Revising a minibinder against a PB1 domain-containing protein

The target, from a PB1 domain-containing protein of Notothenioidei: MHMLAPNGSIMELDSEFVKIKAHYSGDMLIADLAATVTFVELCEEVRMLCNVAKQQPITLKWIDDEGDPCTISSQMELEEAFRIYNRTKRSGLLLHVFPSIPERPGMPCPGENSE

The starting binder, 78 residues long: SLFRNVRIIMPQKGNREVIIDIRRENGGFYVNIRYFKVDPKTGEEEVLKEEYFEYDEKEFSFKKVMKLARSIAKEYQQ

The two are predicted to dock like this:
Amino acid sequence: MHMLAPNGSIMELDSEFVKIKAHYSGDMLIADLAATVTFVELCEEVRMLCNVAKQQPITLKWIDDEGDPCTISSQMELEEAFRIYNRTKRSGLLLHVFPSIPERPGMPCPGENSE
Amino acid sequence: SLFRNVRIIMPQKGNREVIIDIRRENGGFYVNIRYFKVDPKTGEEEVLKEEYFEYDEKEFSFKKVMKLARSIAKEYQQ
Repeated sequence: MHMLAPNGSIMELDSEFVKIKAHYSGDMLIADLAATVTFVELCEEVRMLCNVAKQQPITLKWIDDEGDPCTISSQMELEEAFRIYNRTKRSGLLLHVFPSIPERPGMPCPGENSE
Repeated sequence: SLFRNVRIIMPQKGNREVIIDIRRENGGFYVNIRYFKVDPKTGEEEVLKEEYFEYDEKEFSFKKVMKLARSIAKEYQQ
């Protein structure tokens, strides 16, 4: 456990979490994740929470603090969502989760990883 | 899993809802399932049933525990 000095030192994982509210197929699934979670890790955990196949592509959508619909499709977009979440005192980051289907037969699933 | 605690809120049918809480600690999973009825006139919530389950992490994965809890909750709602 690392205590961090002011001026941008590393934050403690146990003291910094984001409450994720995943809405999928009518269910609301609520869990806490470390704020350091990567986009790839978030997608894997959301698939597990929603009982979606490990290789099933998903689309994550949310509403920002100005009321605009947004998609999270990259690490940079996830970090922006966390910044807005942290500043708006919301009870959690609400993600609407949709299964995605490849546009063409036989196309690889998006989000390839090194597994 | 990266998750510490999970709450699942199942779709409400009629005046009913189900909340599943799963806590991971000390090498096990602790599951609480509460079944509610909401009075349509007053909005008051009444717990109709509450169940507790424990699963050994040596024998059950987090994913399996989530599937079991959902199955129990869905059977009650039918």

The site combines a strand edge with a neighbouring helix. The binder's first strand pairs with that edge through backbone hydrogen bonds from Arg7 and Ile9 to target Ile30 and Met28. Its N-terminal loop lies against target Glu41 and Glu45 on the helix, while its own helix meets target Met48, Leu49 and Asn51.

All structures and changes in binding described here are computed, and none is measured. Each mutant is built from and compared with the template, the best design so far. Substitutions are always in the binder, and target residues are labelled as such.

1. Arg4 to Lys, Arg7 to Met and Ile8 to Thr, all in the first strand, are together predicted to be very harmful. In the template, Arg4 rests against target Phe17 and Ile8 against target Leu29, while Arg7 pairs with the strand edge. The mutant cannot be placed reliably, so a poorer hydrophobic fit at position 8 is only one possible cause.

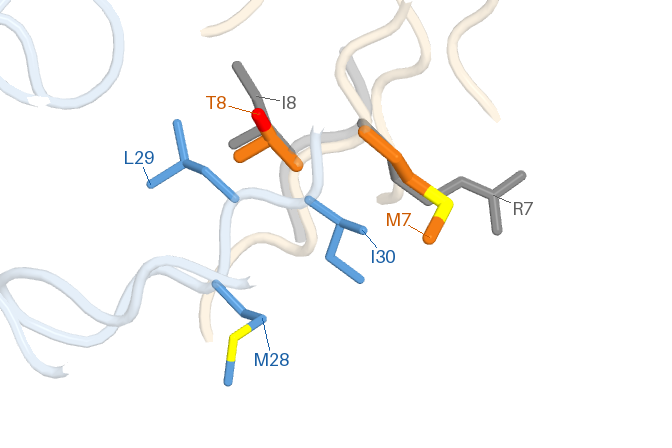
Arg7 to Met and Ile8 to Thr, with old side chains in gray, new ones in orange, and target Met28, Leu29 and Ile30 in blue. Dashes in these pictures mark polar contacts in a single prediction; some don't hold up in repeat predictions, and the text doesn't count them.

2. With Ser1 to Phe, Leu2 to Val and Met66 to Phe, the design ranks worse. The loop gives up its hydrogen bonds to target Glu45 and its contact with target Glu41. In the helix, Phe66 reaches target Leu29 as well as Leu49, but Arg70 loses its hydrogen bond to the target Leu49 backbone. These losses seem to outweigh the gains, which include Asn5 pairing with target Asp32.

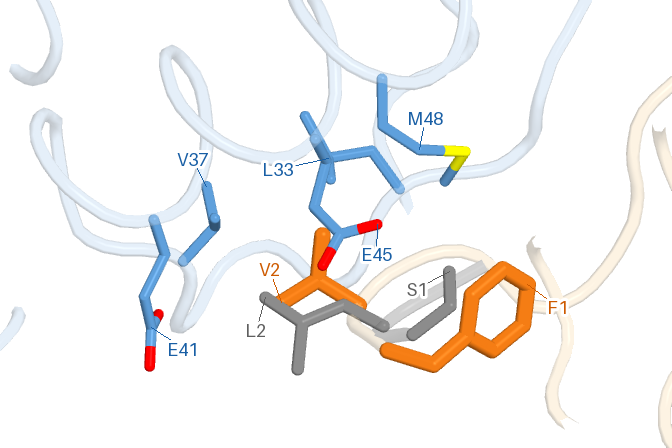
Ser1 to Phe and Leu2 to Val beside target Leu33, Glu41 and Glu45.

3. Leu2 to Met, Arg7 to Gln and Ile8 to His make binding less likely, by the model. Positions 2 and 7 keep their contacts. His8 stays against target Leu29 and adds a hydrogen bond to target Asp27, which loses its salt bridge with binder Arg70. The new polar contact may come at the expense of a more useful one.

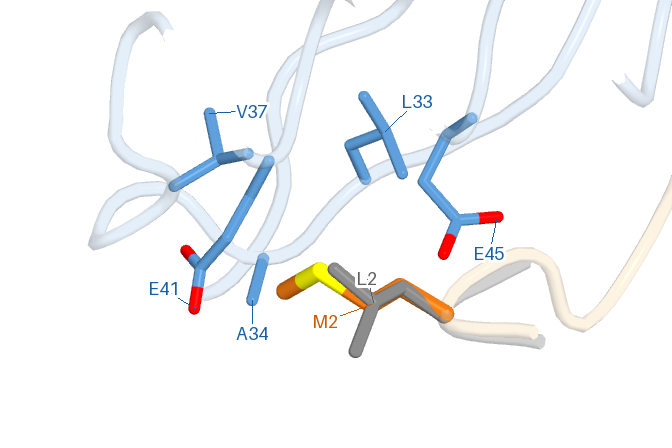
Leu2 to Met near target Val37, Glu41 and Glu45.

4. The mutant carrying Val6 to Lys and Ile8 to Tyr ranks far worse. The original strand residues touch target Leu49 and Leu29, respectively, and no dependable complex emerges for their replacements. A charge and a bulky ring plausibly fit poorly against these leucines.

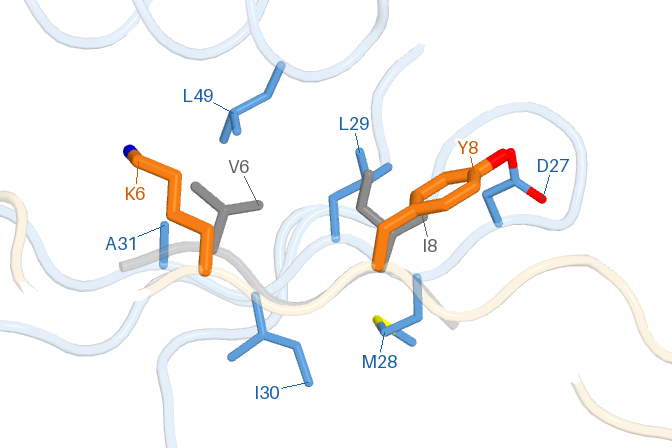
Val6 to Lys and Ile8 to Tyr, laid onto the template's pose, with target Leu29 and Leu49.

5. Leu2 to Val, Asn5 to Val and Lys67 to Arg are predicted to be harmless, though no improvement, so the template stays. Val2 only grazes the target, and position 5 remains marginal. Arg67 lets go of target Asn51, and Met10 replaces Pro11 against target Asp27. The contacts of Leu2 and Lys67 thus appear dispensable, at least in this combination.

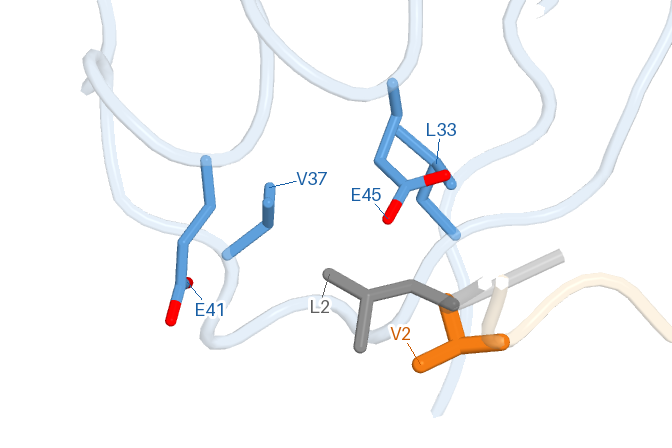
Leu2 to Val with target Leu33, Val37, Glu41 and Glu45.

6. Combining Phe3 to Leu, Arg7 to Tyr and Lys67 to Gln is predicted to be harmful. In the loop, Leu3 keeps target Leu33, Glu45 and Leu49, trading target Ala31 and Asp32 for Met48. Tyr7 adds contact with target Ile30, and Gln67 hydrogen-bonds to target Asn51. With gains alongside losses, the contacts do not identify a cause.

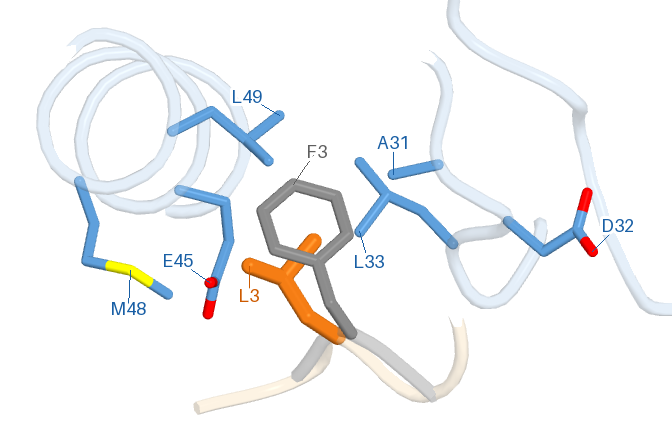
Phe3 to Leu among target Ala31, Leu33, Glu45, Met48 and Leu49.

7. After Arg7 to His, Met10 to Arg and Lys63 to Tyr, the design is much less likely to bind, by the model. His7 preserves strand pairing, Tyr63 still meets target Met48, and Arg10 forms a salt bridge with target Asp27. Pro11 leaves target Gly26 and Asp27, which hardly explains so large a decline. An added salt bridge does not guarantee progress.

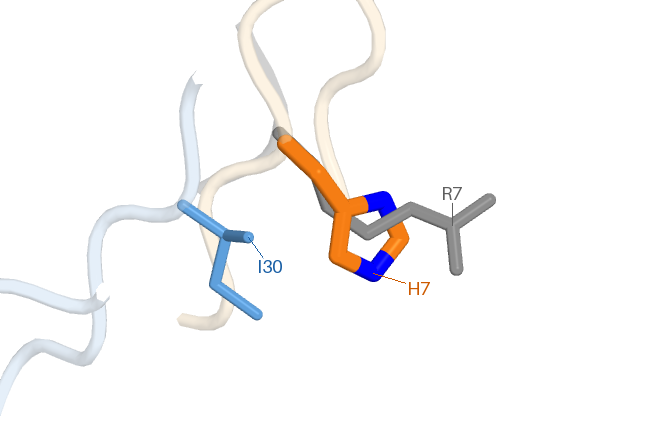
Arg7 to His next to target Ile30.

8. Phe3 to Lys with Pro11 to Leu ranks far worse. Phe3 normally sits among target Ala31, Leu33 and Leu49, while Pro11 meets target Gly26 and Asp27 at the strand's other end. The mutant's placement is uncertain, but putting a charge into that largely nonpolar patch is probably costly.

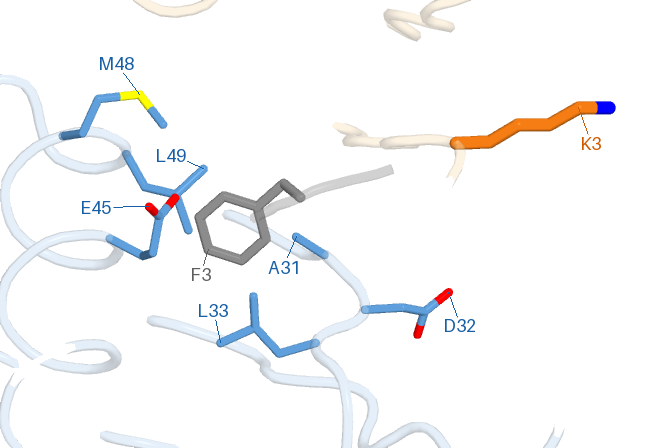
Phe3 to Lys, overlaid on the template's pose, with target Ala31, Leu33, Glu45 and Leu49.

9. Arg4 to Asn, Val6 to Ala and Phe62 to Trp are predicted to do harm. The shorter strand residues no longer reach target Phe17 and Leu49, and position 62 switches from target Met48 to Leu49. The unchanged Phe3 also loses target Ala31, Leu33 and Glu45, suggesting that the disturbance spreads into the loop.

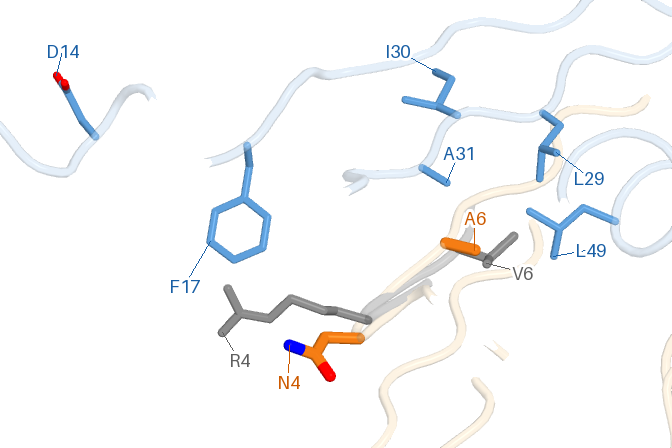
Arg4 to Asn and Val6 to Ala near target Phe17, Ala31 and Leu49.

10. Binding becomes far less likely, by the model, with Leu2 to Ser, Val6 to Tyr and Ile8 to Leu. Tyr6 and Leu8 still touch the target leucines, but the binder shifts. Ser2 disengages, Ser1 loses its bond to target Glu45, and Phe3 leaves target Ala31 and Leu33. Tyrosine may be too large at position 6, and a new salt bridge from Arg4 to target Glu45 does not compensate.

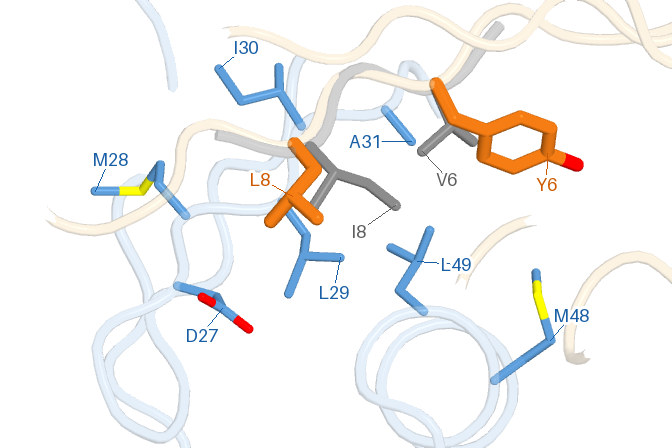
Val6 to Tyr and Ile8 to Leu facing target Asp27, Leu29 and Leu49.

11. Leu2 to Ala, Phe3 to Trp and Ile9 to Leu give a mutant that ranks worse. Ala2 retains only the backbone hydrogen bond to target Glu45, and Trp3, despite its size, misses target Asp32 and Leu49. Leu9 gains contact with target Met28 and Ile30, so the loop is the likelier source of the decline.

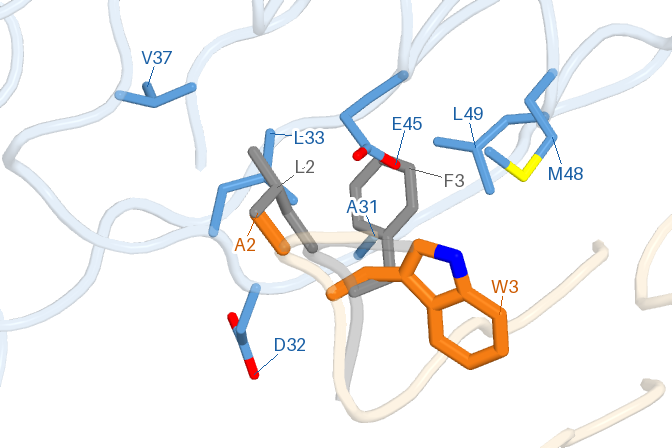
Leu2 to Ala and Phe3 to Trp beside target Ala31, Leu33, Glu45 and Leu49.

12. Val6 to Gly and Met66 to Val are predicted to be strongly harmful. Both original side chains touch target Leu49, one from the strand and one from the helix, and the mutant finds no trustworthy binding position. Shortening both probably uncovers that leucine, and glycine may also loosen the strand.

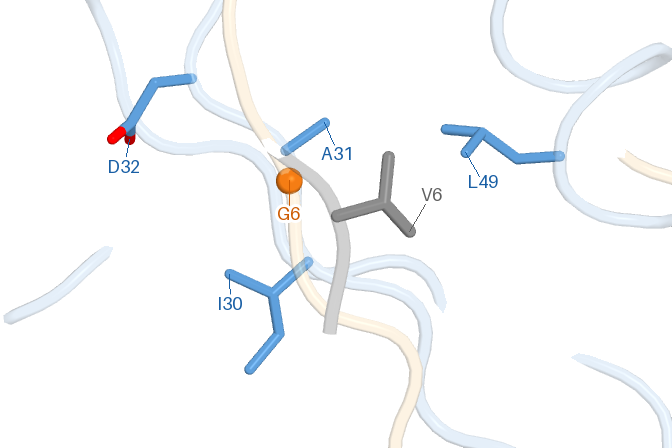
Val6 to Gly with target Ile30, Ala31, Asp32 and Leu49.

13. With Ile9 to Leu, Phe62 to Met and Met66 to Leu, the design ranks better and becomes the template. Leu9 keeps its backbone bond and leans on target Met28 and Ile30. Flexible Met62 spans target Met48 and Leu49, while position 66 moves from target Leu49 to Asn51. Arg4 and Asn5 now pair with the backbone of target Asp32, with Arg4 adding a salt bridge. This longer pairing may offset the lost Ser1 hydrogen bond and reduced Phe3 contact.

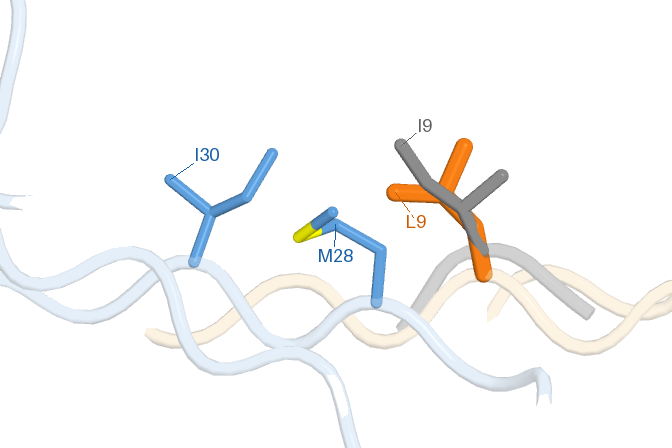
Ile9 to Leu alongside target Met28 and Ile30.

14. On this template, Ile8 to Phe and Met10 to Thr are predicted to be harmful. Phe8 touches target Asp27 as well as Leu29, while Thr10 largely withdraws from that aspartate. Ser1 and Phe3 recover contacts, but Arg4 loses its bonds to target Asp32 and Met62 leaves target Leu49. The ring may alter how the strand sits.

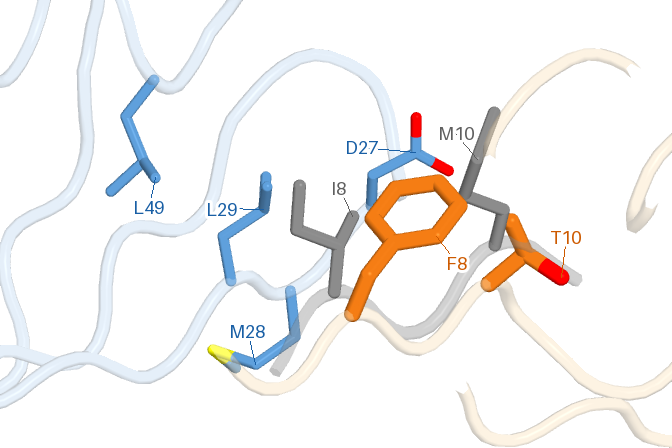
Ile8 to Phe and Met10 to Thr near target Asp27 and Leu29.

15. Leu9 to Ile, Lys13 to Pro and Lys64 to Glu make binding more likely, by the model, and all are carried forward. The restored Ile9 keeps only its backbone bond to target Met28. Ser1 and Phe3 regain contacts, while pairing with target Asp32 is lost. Neither loop position 13 nor helix position 64 steadily touches the target, so the contacts leave the gain unexplained. Proline might stiffen the loop, or the altered charge might matter.

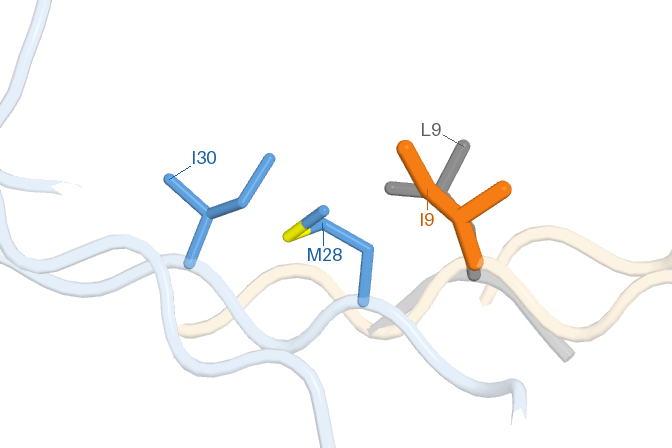
Leu9 to Ile alongside target Met28 and Ile30.

16. Phe3 to Leu with Phe36 to Val is predicted to be helpful, and both enter the template. Leu3 holds target Leu33, Glu45 and Leu49 but releases target Ala31 and Met48. Leu2 reaches target Val37, and Arg4 and Asn5 pair again with target Asp32, although Arg7, Met62 and Leu66 shed contacts. Val36, in the third strand, makes no steady target contact. Leu3 also appeared in mutant 6, which ranked worse, so the accompanying substitutions seem to matter, and neither change here can take sole credit.

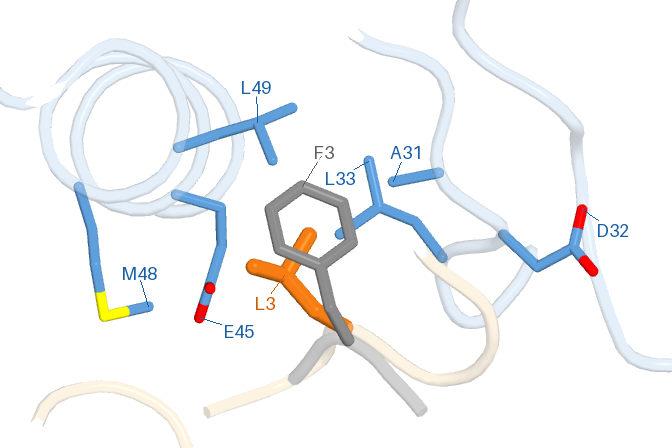
Phe3 to Leu with target Asp32, Leu33, Glu45 and Leu49.

Mutant 16 is the best design overall, ranking far better than the start and having a confidently predicted interface. It carries Phe3 to Leu, Lys13 to Pro, Phe36 to Val, Phe62 to Met, Lys64 to Glu and Met66 to Leu.

Its sequence: SLLRNVRIIMPQPGNREVIIDIRRENGGFYVNIRYVKVDPKTGEEEVLKEEYFEYDEKEFSMKEVLKLARSIAKEYQQ

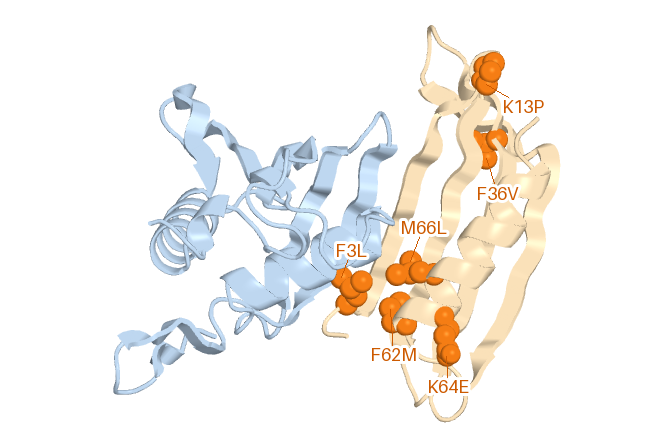
The final complex, with the target in pale blue, the binder in pale orange and side chains that differ from the start as orange spheres.

For this target, the predictions favor a binder strand whose backbone pairs with target Met28, Ile30 and Asp32 through positions 9, 7, 5 and 4. Along that strand, they favor compact, branched hydrophobic side chains: Val6 against target Leu49 and Ile8 against target Leu29. Every mutant altering either ranks worse, although none alters one alone. Arg4 against target Phe17 and Met10 against target Asp27 flank this core.

At the target helix, the favored design places a hydrophobic residue at position 3 between target Leu33 and Leu49, with Ser1 and the Leu2 backbone hydrogen-bonding to target Glu45. Lys63 and Leu66 cover target Met48, and Arg70 bonds to the target Leu49 backbone. The predictions discourage combinations with lysine or tryptophan at position 3, tiny, bulky or charged residues at 6, and polar or aromatic residues at 8. Positions outside the interface also deserve testing, since substitutions at 13, 36 and 64 accompany predicted gains.